# Mutations in a nanobody against an XRE-family transcriptional regulator

The target is a DNA-binding transcriptional regulator with an XRE-family helix-turn-helix domain, from unclassified Butyrivibrio.

Target sequence: MVNIGERLKGARNKANMHQADAAKAMGMSRPTLSAIEAGKRQVKADEVIKFADLYGVEFQELMIDRSNDKSIVESERANRLMVYYTEFVKLSDNNQQKVIDFIKELNKRGGKS

Starting nanobody, numbered sequentially: QVQLVESGGGVVQAGGSLRLSCAASGSGFEIIRRAWYRQAPGNVRRLVAAIMPSPPSTNYEDSVRGRFTISRDNAENTVSLQMNSLKPEDTAIYYCNVRFIVGKNNGFEKSWGQGTQVTVSS

All structures and outcomes described here are computed predictions rather than experimental measurements.

## Proline 55 to tyrosine, glycine 107 to proline

In the starting binder, the first incumbent, Pro55 in CDR2 rests against target His18, while Gly107 in CDR3 grazes target Ala25, Met26, Gly27 and Lys50. In the prediction, these mutations seem to hurt binding greatly. The mutant cannot be placed reliably on the target, so no contacts explain the loss. Neither mutation is kept.

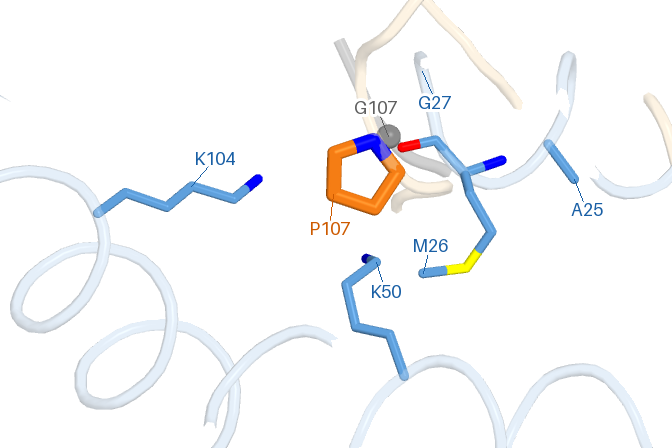
Glycine 107 to proline, overlaid on the earlier pose, with the old residue gray, the new orange, and target Ala25, Met26, Gly27 and Lys50 blue. In every panel, a dashed line is a polar contact in that particular model; a bond that most other predictions lack is treated as absent in the text.

## Asparagine 106 to glutamine, glycine 107 to phenylalanine

Binder Asn106 brushes target Lys24 and Gly27, and Gly107 skims the same stretch. Predicted affinity after these mutations is sharply reduced, and the incumbent stays. No dependable binding mode emerges. A bulky ring at 107 may crowd the target, although its effect is not isolated.

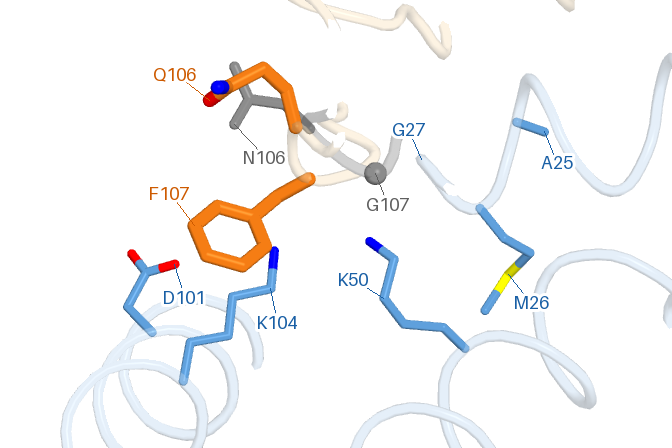
Asparagine 106 to glutamine and glycine 107 to phenylalanine, overlaid on the earlier pose near target Ala25, Met26, Gly27 and Lys50.

## Proline 55 to tyrosine, arginine 99 to leucine

Binder Pro55 touches target His18. Arg99, in CDR3, lies against target Leu54 and engages Asp53 through a salt bridge and a hydrogen bond to its backbone. The bottom line is improved predicted binding, and this mutant becomes the incumbent.

The binder shifts position. Leu99 keeps the Leu54 contact, while Tyr55 finds no consistent partner. Binder Arg33 now hydrogen-bonds to the backbone of target Asp53 and Leu54, and binder Arg46 pairs with target Glu58. Leucine plausibly suits its nonpolar neighbour and leaves room for Arg33, but neither mutation can be credited alone.

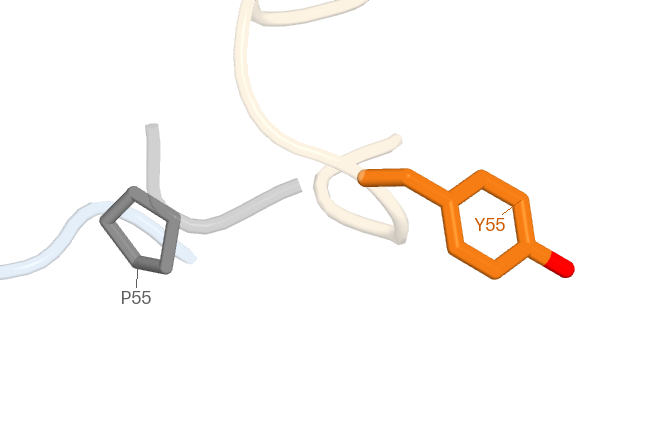
Proline 55 to tyrosine, with the previous binder overlaid on the new pose and no target residue near enough to draw.

## Glutamate 30 to glutamine, serine 57 to isoleucine

Binder Glu30 in CDR1 forms a salt bridge with target Lys24, and Ser57 in CDR2 hydrogen-bonds to the backbone of target Asn16. With these mutations engineered in, the target is expected to find the binder a much looser partner, so both are dropped.

Gln30 only grazes Lys24, Ile57 leans on Asn16, and binder Asn59 leaves target Ala15. Losing the charge pair is a likely cost, perhaps compounded by extra bulk at 57.

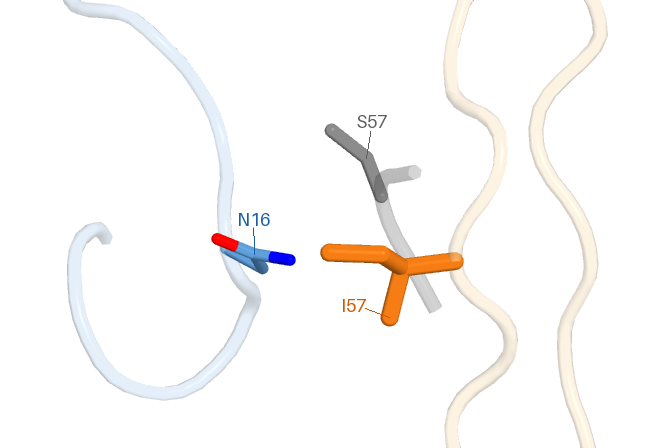
Serine 57 to isoleucine, beside target Asn16.

## Leucine 99 to methionine, lysine 110 to leucine

In CDR3, binder Leu99 contacts target Leu54, and Lys110 forms a salt bridge with target Asp53. With both replaced, the modelled binder holds the target less firmly, and the incumbent stands. Met99 still meets Leu54, while Leu110 lies against Asp53 without balancing its charge, which may explain the decline.

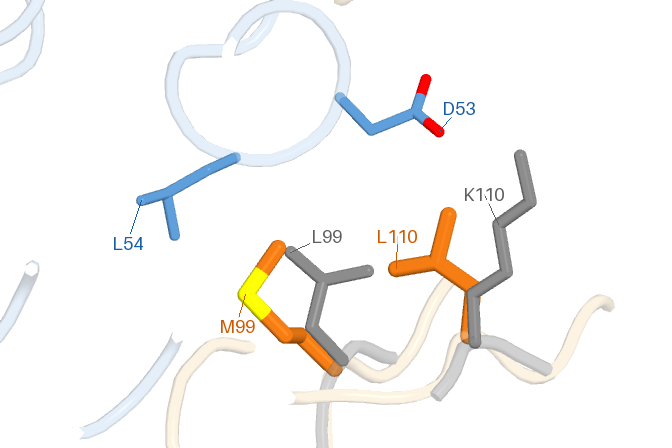
Leucine 99 to methionine and lysine 110 to leucine, with target Asp53 and Leu54.

## Methionine 52 to isoleucine, serine 57 to alanine

In CDR2, binder Met52 sits against target Met17, and Ser57 bonds to the backbone of target Asn16. These mutations seem to help predicted binding, and both are carried forward.

Ile52 retains the Met17 contact, whereas Ala57 gives up the hydrogen bond and merely brushes Asn16. The contacts do not explain the gain, although the less flexible isoleucine may be cheaper to immobilize.

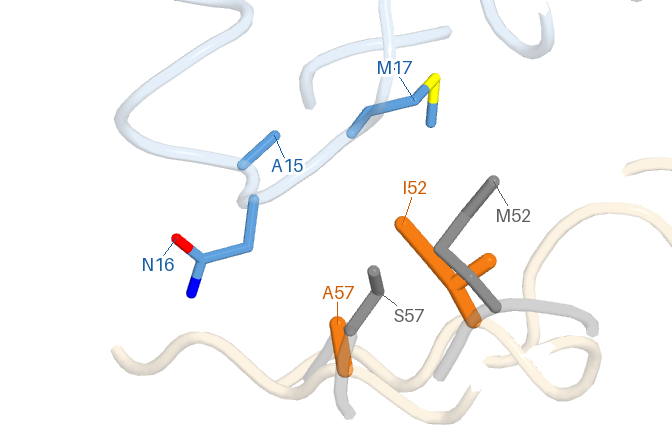
Methionine 52 to isoleucine and serine 57 to alanine, with target Ala15, Asn16 and Met17.

## Arginine 33 to asparagine, serine 54 to lysine

Binder Arg33 in CDR1 hydrogen-bonds to the backbone of target Asp53 and Leu54, while Ser54 in CDR2 just reaches target Asp21. Computed affinity after these mutations is greatly reduced, and neither is retained.

Asn33 preserves the backbone bonds, Lys54 gains a salt bridge to Asp21, and binder Leu47 meets target Val57 and Glu58. However, binder Arg46, Tyr55 and Thr58 lose their bonds to target Glu58, His18 and Asn16, respectively. These scattered losses apparently outweigh the gains.

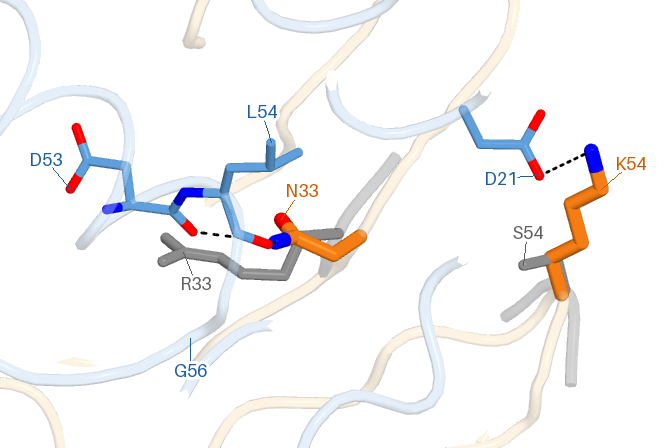
Arginine 33 to asparagine and serine 54 to lysine, with the previous binder overlaid on the new pose near target Asp21, Asp53 and Leu54.

## Asparagine 106 to proline, glycine 107 to proline

Binder Asn106 lightly touches target Gly27, and Gly107 skims target Ala25 through Gly27 and Lys50. The net result is improved predicted binding, making this mutant the incumbent.

Pro106 settles against Gly27, and Pro107 against Met26 and Lys50, although binder Ile32 loosens its contact with target Ala25. The compact rings probably fill space while stiffening CDR3. Pro107 also appeared in the unfavorable first mutant, so its value may depend on the surrounding sequence.

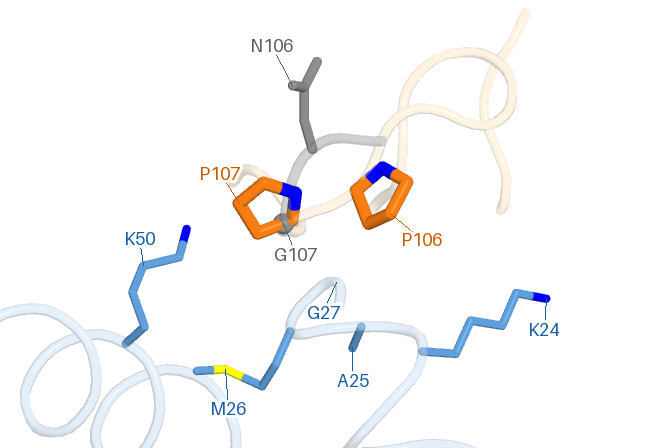
Asparagine 106 to proline and glycine 107 to proline, with target Met26, Gly27 and Lys50.

## Phenylalanine 108 to histidine, lysine 110 to asparagine

Binder Phe108 in CDR3 nestles among target Ala25, Lys50, Asp53 and Leu54, its backbone bonding to Ala25 and Lys50. Lys110 pairs with target Asp53. The mutations seem to hurt modelled binding severely and are discarded.

His108 keeps the backbone bonds and adds hydrogen bonds to Ala25 and Asp53, and Asn110 also bonds to Asp53. Target Asn16 gains a bond from binder Tyr55 but loses its packing with Ala57. The extra hydrogen bonds seemingly cannot repay the combined loss of a hydrophobic ring and a salt bridge.

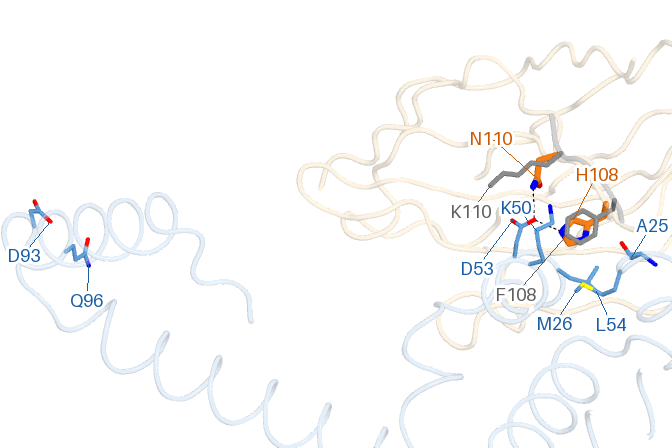
Phenylalanine 108 to histidine and lysine 110 to asparagine, with target Ala25, Lys50, Asp53 and Leu54.

## Tyrosine 55 to lysine, proline 107 to arginine

In the incumbent, Tyr55 lies against target His18 and hydrogen-bonds to its backbone and to Asp21. Binder Pro107 touches target Met26 and Lys50. If these mutations are introduced, the target is predicted to find the binder a far looser partner, so the incumbent remains.

Lys55 only grazes Asn16 and His18, and Arg107 brings a positive charge against Lys50. Repulsion and the lost tyrosine contacts probably outweigh a new backbone bond between binder Pro106 and target Gly27.

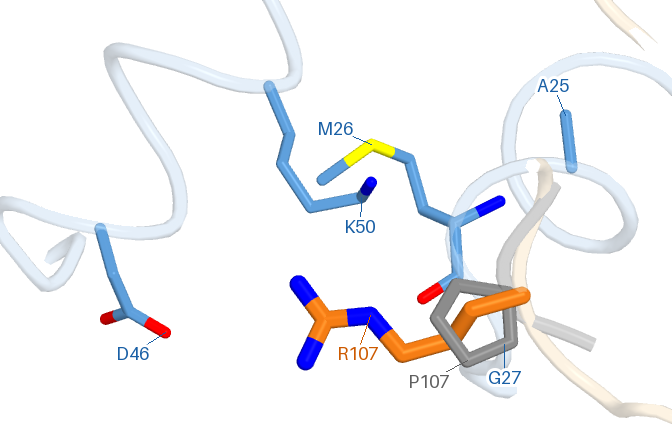
Proline 107 to arginine, with target Met26, Gly27, Asp46 and Lys50.

## Glutamate 30 to arginine, threonine 58 to glutamate

Binder Glu30 pairs with target Lys24, and the backbone of Thr58 in CDR2 bonds to target Asn16. With these mutations, the binder is expected to hold the target much less firmly, and neither is kept.

The backbone bond at 58 survives, but Arg30 scarcely reaches Lys24, and binder Ile101 also loses its packing against that lysine. Charge reversal at 30 is the likelier cause.

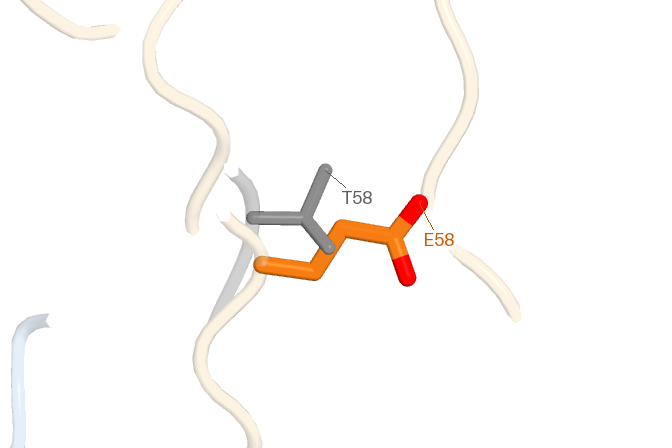
Threonine 58 to glutamate, with no target residue near enough to draw.

## Isoleucine 32 to glycine, leucine 99 to arginine

Binder Ile32 in CDR1 brushes target Ala25 and Leu54, and Leu99 rests on that same leucine. The bottom line is much poorer predicted binding, leaving the incumbent in place.

The mutant has no reliable placement. Glycine may loosen CDR1, and arginine, though accommodated in the starting design, may no longer fit the shifted interface.

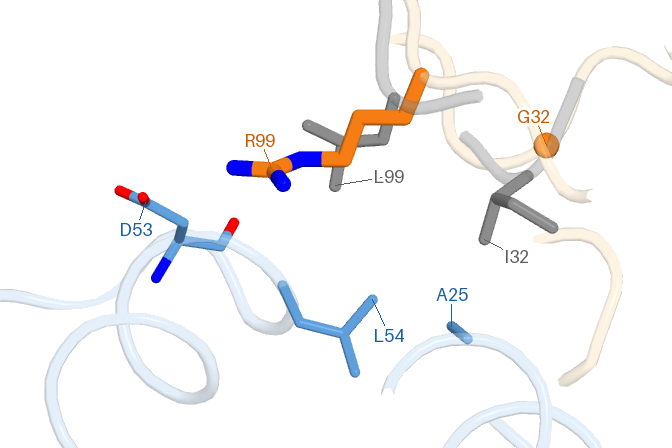
Isoleucine 32 to glycine and leucine 99 to arginine, overlaid on the earlier pose near target Ala25, Asp53 and Leu54.

## Glutamate 30 to threonine, arginine 33 to lysine

Binder Glu30 pairs with target Lys24, and Arg33 bonds to the backbone of target Asp53 and Leu54. These mutations seem to hurt computed binding badly and are set aside.

No trustworthy complex emerges. Threonine lacks the charge for a salt bridge and lysine lacks arginine's planar array of hydrogen-bond donors, so either could contribute.

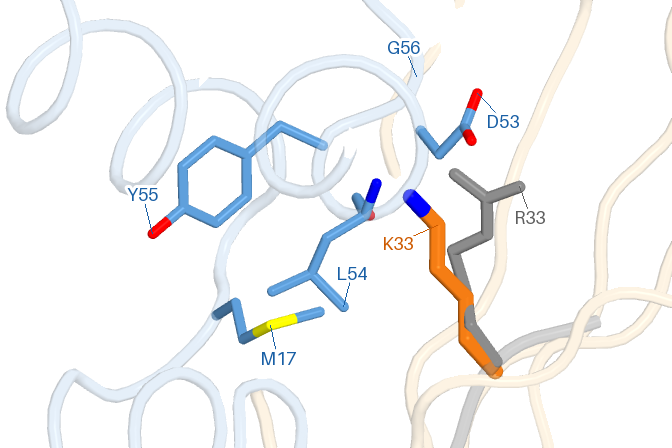
Arginine 33 to lysine, overlaid on the earlier pose near target Met17, Asp53 and Leu54.

## Leucine 99 to serine, proline 106 to histidine

Binder Leu99 and Pro106 rest against target Leu54 and Gly27, respectively. Predicted affinity after these mutations is steeply reduced, and the incumbent is retained. The mutant's placement is uncertain, but lost nonpolar surface and a more flexible CDR3 are plausible reasons.

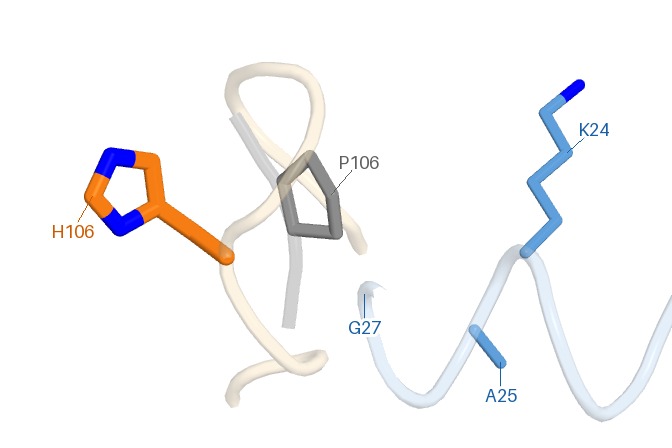
Proline 106 to histidine, with target Lys24, Ala25 and Gly27.

## Glutamate 30 to serine, isoleucine 52 to histidine

Binder Glu30 forms its salt bridge with target Lys24, while Ile52 contacts target Met17. The upshot is far poorer modelled binding, and both mutations are dropped.

Neither new residue keeps a steady contact. Binder Tyr55 loses its bond to target His18, although binder Ile32 regains target Ala25. The decline probably reflects removing a charge pair and a hydrophobic contact together.

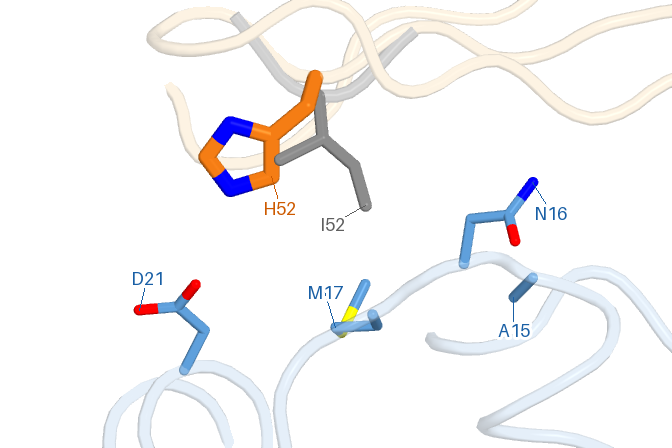
Isoleucine 52 to histidine, with target Ala15, Asn16, Met17 and Asp21.

## Asparagine 59 to tyrosine, lysine 110 to leucine

Binder Asn59 in CDR2 sits against target Ala15, and Lys110 pairs with target Asp53. With these mutations built in, the target is expected to find the binder a much looser partner, so neither is adopted.

The binding mode is unresolved. Leu110 again removes the salt bridge, and tyrosine may be too large beside Ala15.

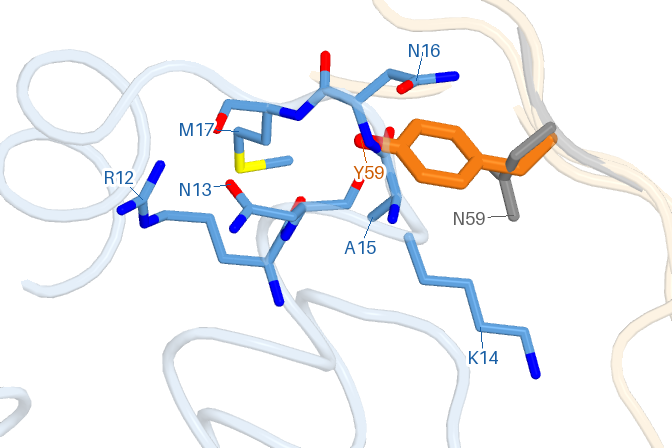
Asparagine 59 to tyrosine, overlaid on the earlier pose near target Lys14, Ala15 and Asn16.

## The final design and what the target favors

The best design carries Ile52, Tyr55, Ala57, Leu99, Pro106 and Pro107. It is predicted to bind far better than the starting nanobody, with a confidently modelled interface.

Final sequence: QVQLVESGGGVVQAGGSLRLSCAASGSGFEIIRRAWYRQAPGNVRRLVAAIIPSYPATNYEDSVRGRFTISRDNAENTVSLQMNSLKPEDTAIYYCNVLFIVGKNPPFEKSWGQGTQVTVSS

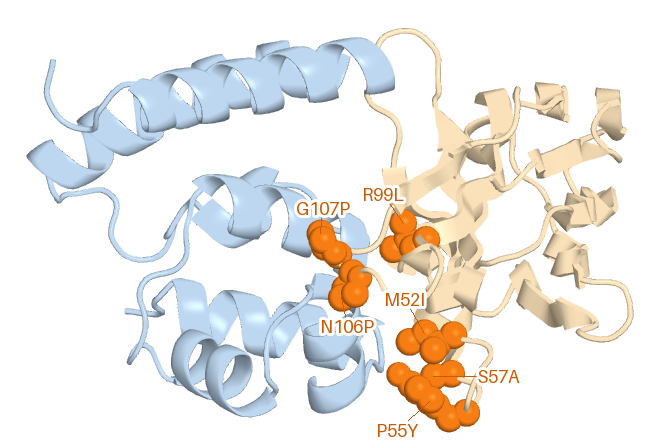
The final complex, with the target pale blue, the binder pale orange and side chains that differ from the start as orange spheres.

The predictions favor nonpolar binder residues on the target's nonpolar patches: Ile52 on Met17, Leu99 on Leu54, and Phe108 between Ala25 and Leu54. Paired prolines at binder 106 and 107 suit the surface at target Met26 and Gly27.

They also favor complementary charges, with an acid at binder 30 facing Lys24 and basic residues at binder 110 and 46 facing Asp53 and Glu58. Binder Arg33 and Tyr55 supply hydrogen bonds to the target backbone, a small residue suits 57, and framework Arg45 and Trp112 engage target Asp93.

Because every mutant carries two mutations, these individual preferences remain inferences. The predictions argue against removing the salt bridges, placing positive charge beside target Lys24 or Lys50, swapping the nonpolar contacts for polar ones, and adding large side chains at binder 57, 59 or 107.